# Mutations at the interface of a nanobody designed against a tetrahydromethanopterin synthesis protein

The starting design was a 113-residue nanobody (VHH), modeled with its CDR loops and part of its framework against a largely helical surface of a bacterial tetrahydromethanopterin synthesis protein. All structures and effects on binding described here were computed, and none has been checked by experiment.

Target sequence: MIHETVITTASSDGHPHVAPMGVRFEHGLAILAPFKPSKTLDNILETQAAVINFTTDVRIFAGCVTGAQRDWPTRAASRVGSVRLQQSLAHTELLLDHMTDDPQRPVLHMRCVHSEMHAPFGGFNRAQAAVVEGAILVSRLFMLPADKVDREMAYLQIAIDKTAGPDELAAWQWITAAVERFRATGTASESGKSSAPASSHAGTT

Starting nanobody: QVQLQESGGGLVQAGGSLRLSCAASGNINDFDSMGWYRQAPGKEREFVAAINGEGETKYADSVKGRFTISRDNAKNTVYLQMNSLKPEDTAVYYCASLVLGYWGQGTQVTVSS

Here is the predicted structure of the unmutated complex.
């Protein structure tokens, strides 16, 4: 089972990094598998520490992936040399136990050394799930046909329309703007269909 | 704002190699997908290669197996290693930040027969 979480790390100089990441738990360890290269991986290798943040604030997922908002408030962790989100439902502080190295995707086995609950989970919200799926689509736009993206976005919009609050609407707006911007910047499929937008806006805005 | 600066273009003989670099600066997003595009004179700009923040890649069929895109985690730099170059690869090569929607100024690659 993979949990969609927010991993926070800090550099040896104390610069925070906020990264949405899937986490699994196995034999009492938290398992992280960041792709190379990643700032999360570098920070963990430098400090041996990370923090899992459990949150329903899907603005963090959308904001990081779209670039609309990447800096989220953090504070010092209590037991490890890292940072946590200032607001979350819960957090777990991690120390590196061992790494299975790989040229593309090392596997980090992390010990859970401290956990704290901050607020109750209020139940599932379909708009929150739709934002997470939308963020995944944004990260893969260059790999997907435009008509597939349109069908997926139309389906996700149903959950947004029926169940979104203000935070989910703000996150969804960042996702839709990113899809629109990707199409307008002339990022062509292999067929070379993207000739017009680059002539009017290339490198100027 | 983000600024993208390409380098590493030039003149090379067919069968040769070049490595293009794209240095990103400003308010960069390390989660953004980065891409290489090219435009030959009188032709439309076409996709060459892209890489996302998770390291997943895509290549145009015309360059697959010859070109390799990669990222440097410490330098905010994206590379395009171009091997087995052909005269058809002659173009201006542009770096792009795909989700933020920024373009570099381009670097000329000329492959002589």

Residues are numbered sequentially along each chain rather than by an antibody scheme. CDR1 lay against the target's His17, Ala19, Cys64 and Arg70, while CDR2 met the stretch from Ser139 to Met143. CDR3 reached the target's Thr66, Val138, Arg181 and Phe182, and all three loops converged on its Phe142. Framework residues touched the target's Pro37, Thr185 and Thr187. Each variant was made from, and compared with, the best design up to that point, termed the parent sequence.

## N29F

In CDR1, Asn29 hydrogen-bonded to the backbone of the target's Cys64 and rested against Gly67 and Arg70. Replacing it with phenylalanine left predicted binding essentially unchanged, and the parent sequence was retained. Phe29 only grazed Arg70, and the nanobody shifted, losing framework contacts with the target's Thr185 and Thr187. New contacts from Asp30 to the target's His17 and from Lys58 to its Phe142 backbone may have offset these losses.

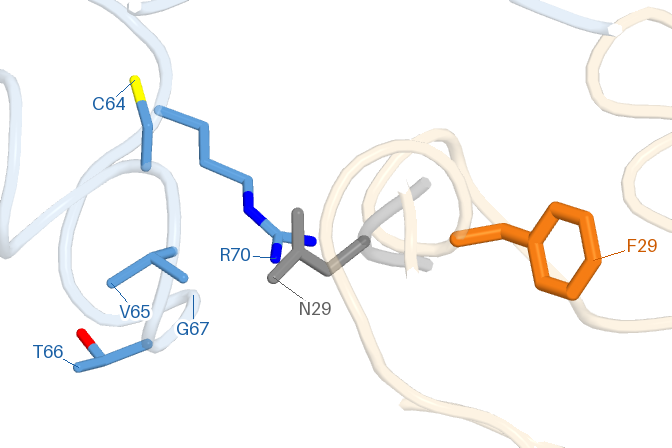
N29F is shown near the target's Cys64, Gly67 and Arg70, with the old side chain in gray, the new one in orange and target residues in blue. Each close-up shows one of several predicted models, with close polar atoms joined by dashes; the text goes by what most predictions agree on, which may be fewer bonds.

## D30E

The neighboring Asp30 made only marginal contact with the target's His17 and Lys39. The glutamate variant outperformed the parent sequence in silico and took its place. Glu30 lay against His17 and hydrogen-bonded to it, suggesting that the extra methylene brought the same carboxylate group within reach of the imidazole ring.

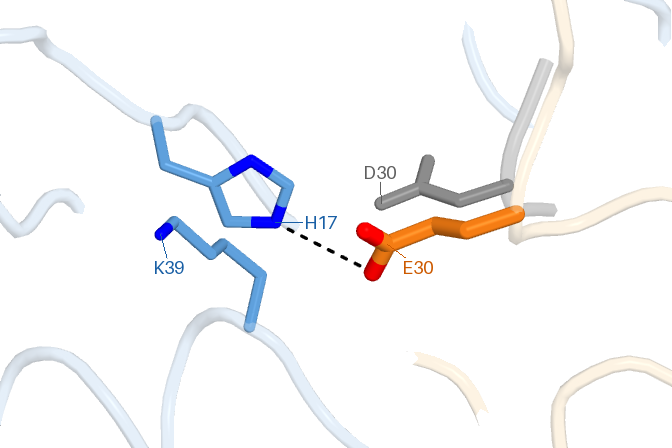
D30E is shown with the target's His17 and Lys39.

## L98F

Leu98 of CDR3 sat against the target's Phe142, Phe182 and Thr187. Mutation to phenylalanine was predicted to diminish binding sharply and was discarded. Phe98 still met both aromatic residues but lost Thr187. Since both side chains are hydrophobic, the likely difficulty was shape, with a broad, rigid ring fitting poorly where branched leucine had nestled.

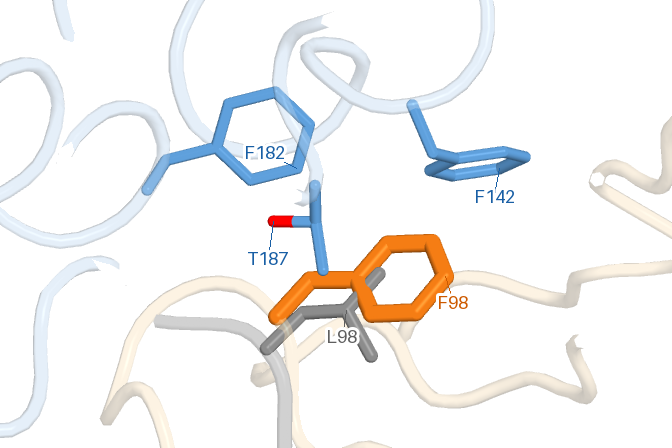
L98F is shown among the target's Phe142, Phe182 and Thr187.

## N52Q

In CDR2, Asn52 hydrogen-bonded to the backbone of the target's Ser139 and touched Phe142. Lengthened to glutamine, it gave a variant that underperformed in silico and was dropped. Gln52 kept both interactions, so local contacts do not explain the result. Accommodating the longer amide may have disturbed other regions, as CDR1 contacts rearranged and the nanobody's Trp103 lost its hydrogen bond to the target's Thr185.

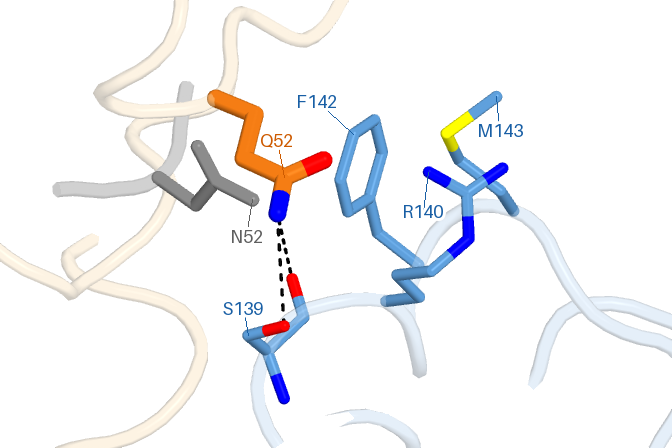
N52Q is shown beside the target's Ser139, Arg140, Phe142 and Met143.

## E30N

Glu30, which hydrogen-bonded to the target's His17, was next exchanged for asparagine. The mutation was predicted to diminish binding, so glutamate stayed. Asn30 lost His17 and merely brushed Lys39, while a shift in pose removed framework contacts with the target's Thr185 and Thr187. Asparagine is about as short as the original aspartate, which supports the importance of reach, although charge may also have contributed.

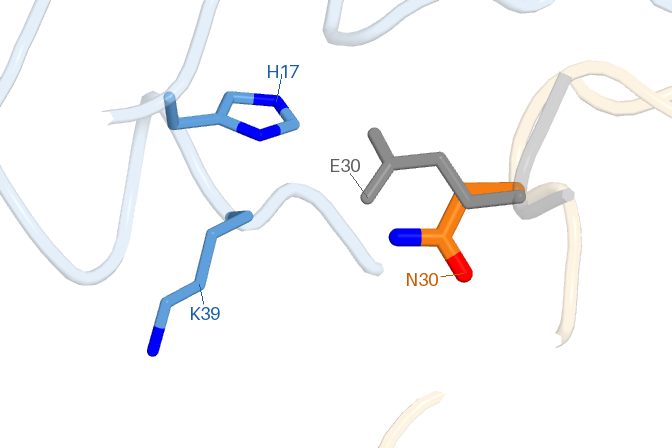
E30N is shown with the target's His17 and Lys39.

## V99S

Val99 of CDR3 contacted the target's Thr66 and Val138, and its backbone hydrogen-bonded to Arg181. With serine in this position, the variant underperformed by a wide margin in silico and was rejected. Ser99 lost all of these interactions, keeping only glancing contact with Ala178 and Arg181, and the framework loosened from the target's Thr185 and Thr187. A small polar side chain probably left a nonpolar recess unfilled.

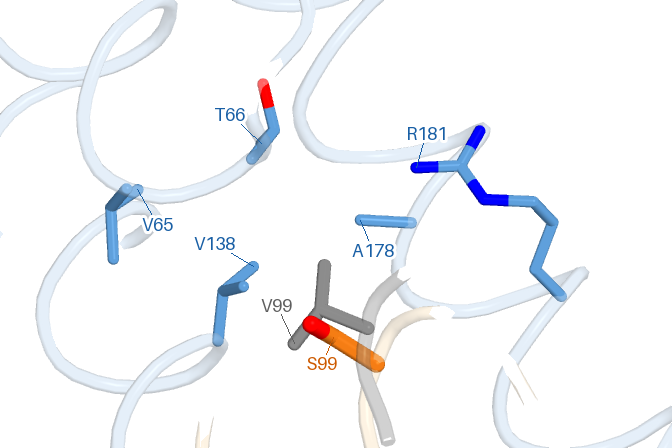
V99S is shown with the target's Thr66, Val138, Ala178 and Arg181.

## N27Y

Asn27 of CDR1, which hydrogen-bonded to the target's Arg70, was mutated to tyrosine. This variant underperformed the parent sequence in silico and was set aside. In a shifted pose, Tyr27 lay against the target's His17 and Lys39 instead. The nanobody's Asp32 gained a salt bridge to Arg70 and Glu30 a hydrogen bond to the target's Thr40, but these apparently did not replace the bonds lost from Ile28 to Arg70 and from Asn29 to Cys64.

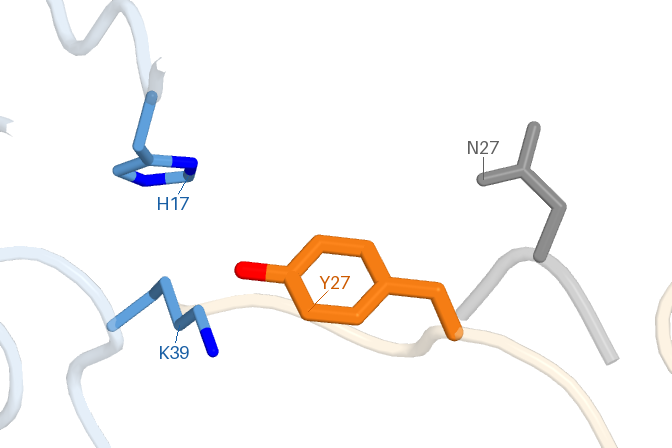
N27Y is shown near the target's His17 and Lys39, with the old binder laid onto the new pose.

## V99I

Val99, lying against the target's Thr66 and Val138 with its backbone bonded to Arg181, was changed to isoleucine. The mutation was predicted to boost binding and joined D30E in the parent sequence. Ile99 had the same partners as valine, so no new contact accounted for the gain. Its additional carbon plausibly filled the recess more completely while preserving valine's β-branched shape.

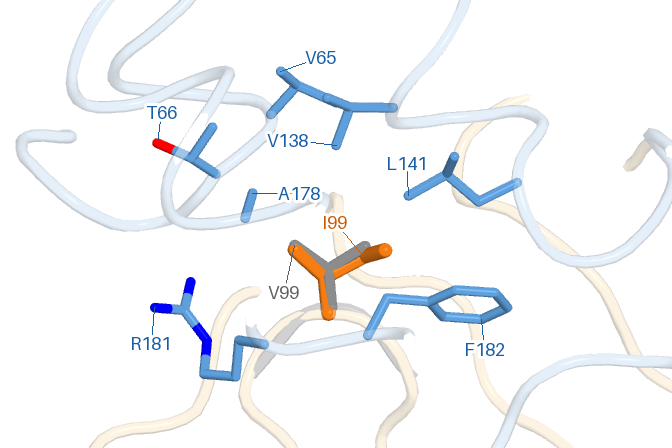
V99I is shown with the target's Thr66, Val138, Leu141, Arg181 and Phe182.

## S33V

Ser33 of CDR1 abutted the target's Phe142. Introducing valine was predicted to diminish binding severely, and serine was kept. Val33 still touched Phe142, but the pose moved: the nanobody's Leu98 lost both Phe142 and Thr187, and Asn73 lost its hydrogen bond to the target's Pro37. Although a hydrophobic residue might seem suited to an aromatic neighbor, there was probably too little room for a branched side chain.

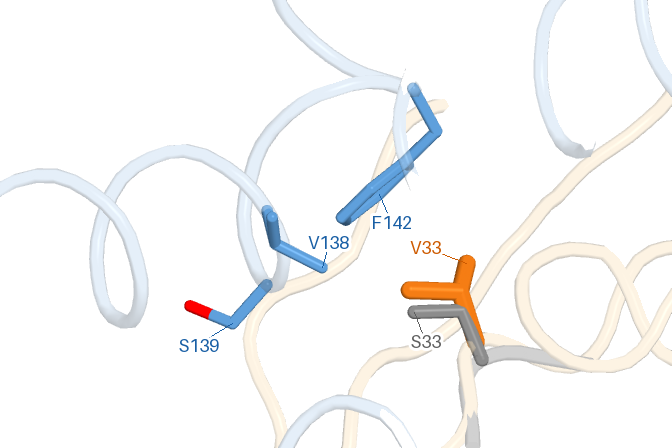
S33V is shown beside the target's Val138, Ser139 and Phe142.

## F31S

Phe31 of CDR1 covered the target's Ala19 and Cys64. Its replacement by serine underperformed in silico and was not adopted. Ser31 scarcely reached Cys64 and Arg70, and the pose shifted. Asp32 gained a salt bridge to the target's Arg70, but Ile28 and Asn29 lost their hydrogen bonds and Ile99 parted from the target's Thr66. The ring therefore seemed both to bury nonpolar surface and to position its loop.

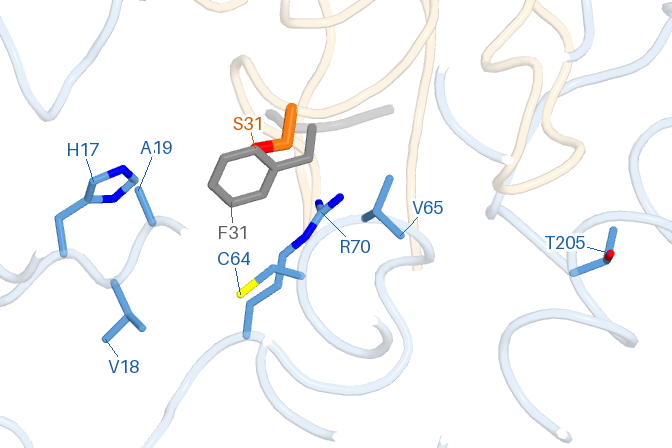
F31S is shown with the target's His17, Ala19, Cys64 and Arg70.

## E56T

Glu56 of CDR2 formed a salt bridge with the target's Arg140 and lay along Met143. A threonine here was predicted to diminish binding, leaving the parent sequence unchanged. Thr56 retained Met143 but, being short and uncharged, could not pair with Arg140. That loss was the likeliest cause, and new CDR1 contacts with the target's Pro20 and Val65 in the shifted pose did not compensate.

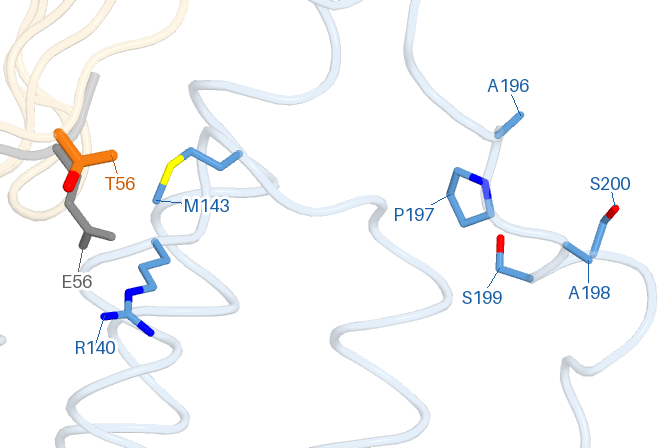
E56T is shown with the target's Arg140 and Met143.

## G101K

Gly101 of CDR3, which only just met the target's Thr185, was mutated to lysine. In silico the variant underperformed, and it was not carried forward. Lys101 reached the target's Arg181 and Thr187, but Thr187 lost its contact with the nanobody's Leu98 and its hydrogen bond with Tyr37. The long side chain may have displaced these partners while placing a positive charge unfavorably close to the arginine.

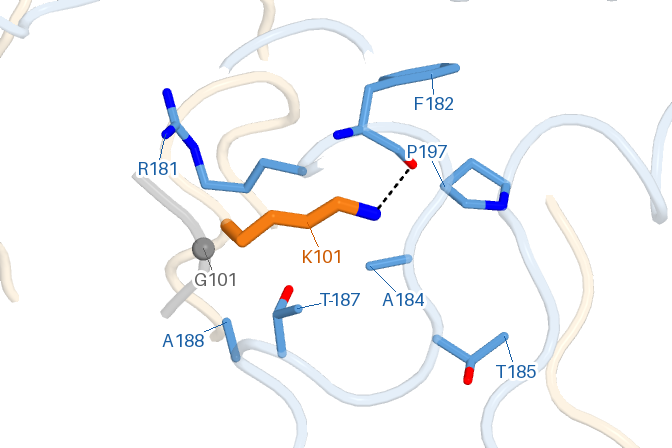
G101K is shown near the target's Arg181, Thr185 and Thr187.

## N52D

Asn52, the partner of the target's Ser139 backbone and Phe142, was changed to aspartate. A large loss of binding was predicted, and asparagine remained. Asp52 touched Phe142 but no longer bonded to Ser139, and the shifted nanobody also lost the bond from Asn73 to the target's Pro37. Aspartate matches asparagine in size but lacks the amide NH₂ that can donate to a backbone carbonyl. This may explain why glutamine, which kept the bond, had been less damaging.

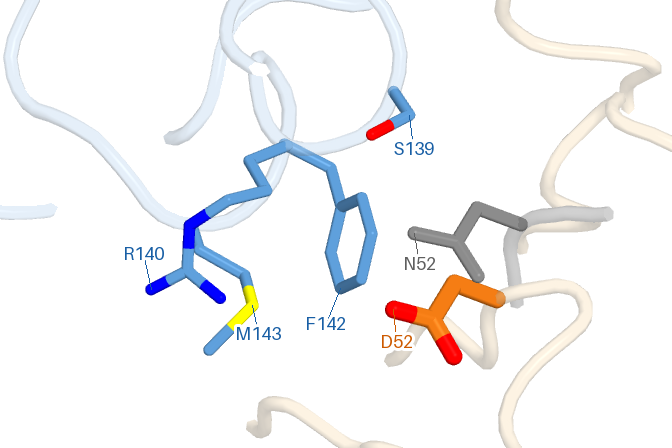
N52D is shown beside the target's Ser139, Arg140, Phe142 and Met143.

## N29Y

Asn29, still bonded to the target's Cys64 backbone and touching Arg70, was replaced by tyrosine. The variant underperformed in silico and was abandoned. Tyr29 lay against His17 and Arg70 in an altered pose that separated Tyr37 from the target's Thr187 and broke the bond from Ile28 to Arg70. Phenylalanine had also given up the Cys64 bond without a net penalty, so that loss alone is an insufficient explanation. The added hydroxyl or the different parent sequence may have mattered.

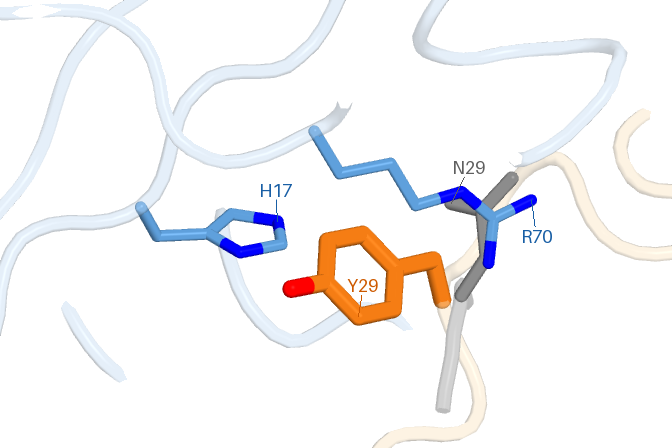
N29Y is shown near the target's His17 and Arg70, with the old binder laid onto the new pose.

## I99T

Ile99, set against the target's Thr66 and Val138 and bonded through its backbone to Arg181, was mutated to threonine. This was predicted to diminish binding, so isoleucine was preserved. Thr99 kept Thr66 and the backbone bond but lost Val138. Together with the serine and valine results, this suggested that the site rewarded nonpolar volume and that β-branching alone was insufficient.

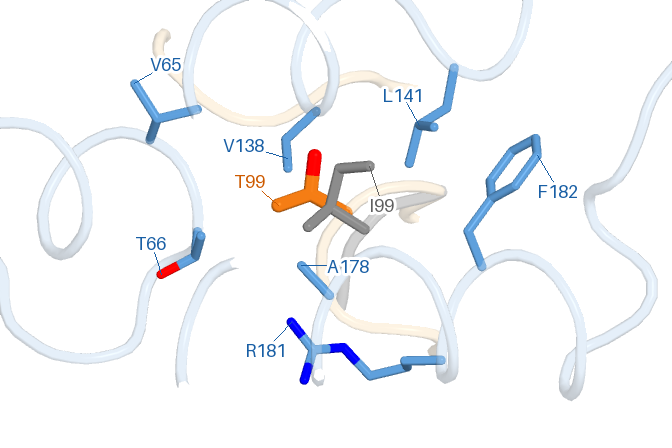
I99T is shown with the target's Thr66, Val138, Leu141, Arg181 and Phe182.

## L98Y

Leu98, in contact with the target's Phe142, Phe182 and Thr187, was exchanged for tyrosine. The variant greatly underperformed the parent sequence in silico and was discarded. Like phenylalanine, Tyr98 kept the two aromatic partners and lost Thr187, and here the pose also shifted. The similar outcomes pointed to the ring itself as the poor fit.

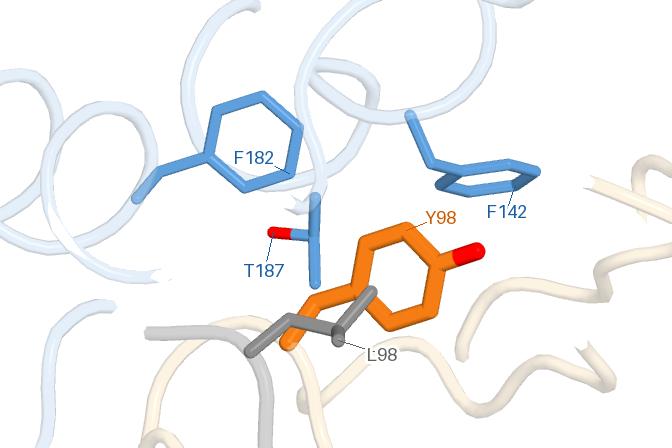
L98Y is shown among the target's Phe142, Phe182 and Thr187.

## The design carrying D30E and V99I

The best design overall combined D30E and V99I. It substantially outperformed the starting design in silico, although its interface was predicted with only moderate confidence. Each mutation had helped when introduced singly, and each added just one carbon to a side chain while preserving its chemistry.

Final nanobody: QVQLQESGGGLVQAGGSLRLSCAASGNINEFDSMGWYRQAPGKEREFVAAINGEGETKYADSVKGRFTISRDNAKNTVYLQMNSLKPEDTAVYYCASLILGYWGQGTQVTVSS

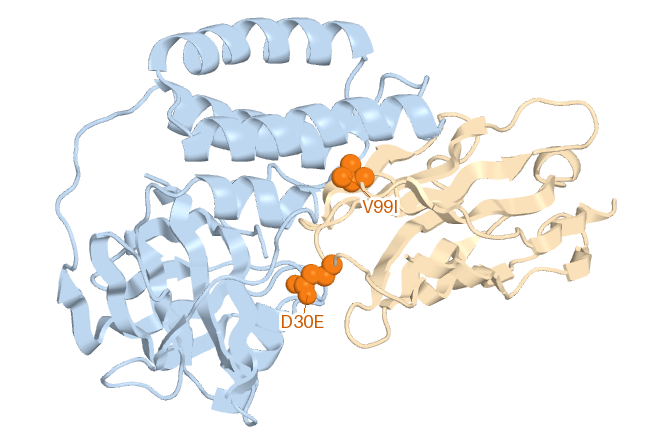
The final complex is shown with the target in pale blue, the nanobody in pale orange and the side chains that differ from the start as orange spheres.

## What the predictions favored at this site

The predictions favored a closely fitted, aliphatic CDR3: leucine at position 98 against the target's Phe142, Phe182 and Thr187, and isoleucine at 99 against its Thr66 and Val138. Near the target's Phe142, they favored a small serine at 33 and an asparagine at 52 able to bond to the Ser139 backbone. Glutamate was preferred at 30, to reach the target's His17, and at 56, to pair with its Arg140. In CDR1, a phenylalanine covering the target's Ala19 and Cys64 suited position 31, and an asparagine bonded to its Arg70 suited 27.

The largest predicted penalties came from aromatic rings at 98, serine at 99, valine at 33 and aspartate at 52. The models also argued against tyrosine at 27 or 29, lysine in place of Gly101, and lengthening Asn52. New contacts were a poor guide on their own, since they often came at the expense of the CDR1 hydrogen bonds or the contacts with the target's Thr185 and Thr187. Overall, the predictions favored modest extensions that improved reach or fit while leaving the pose intact.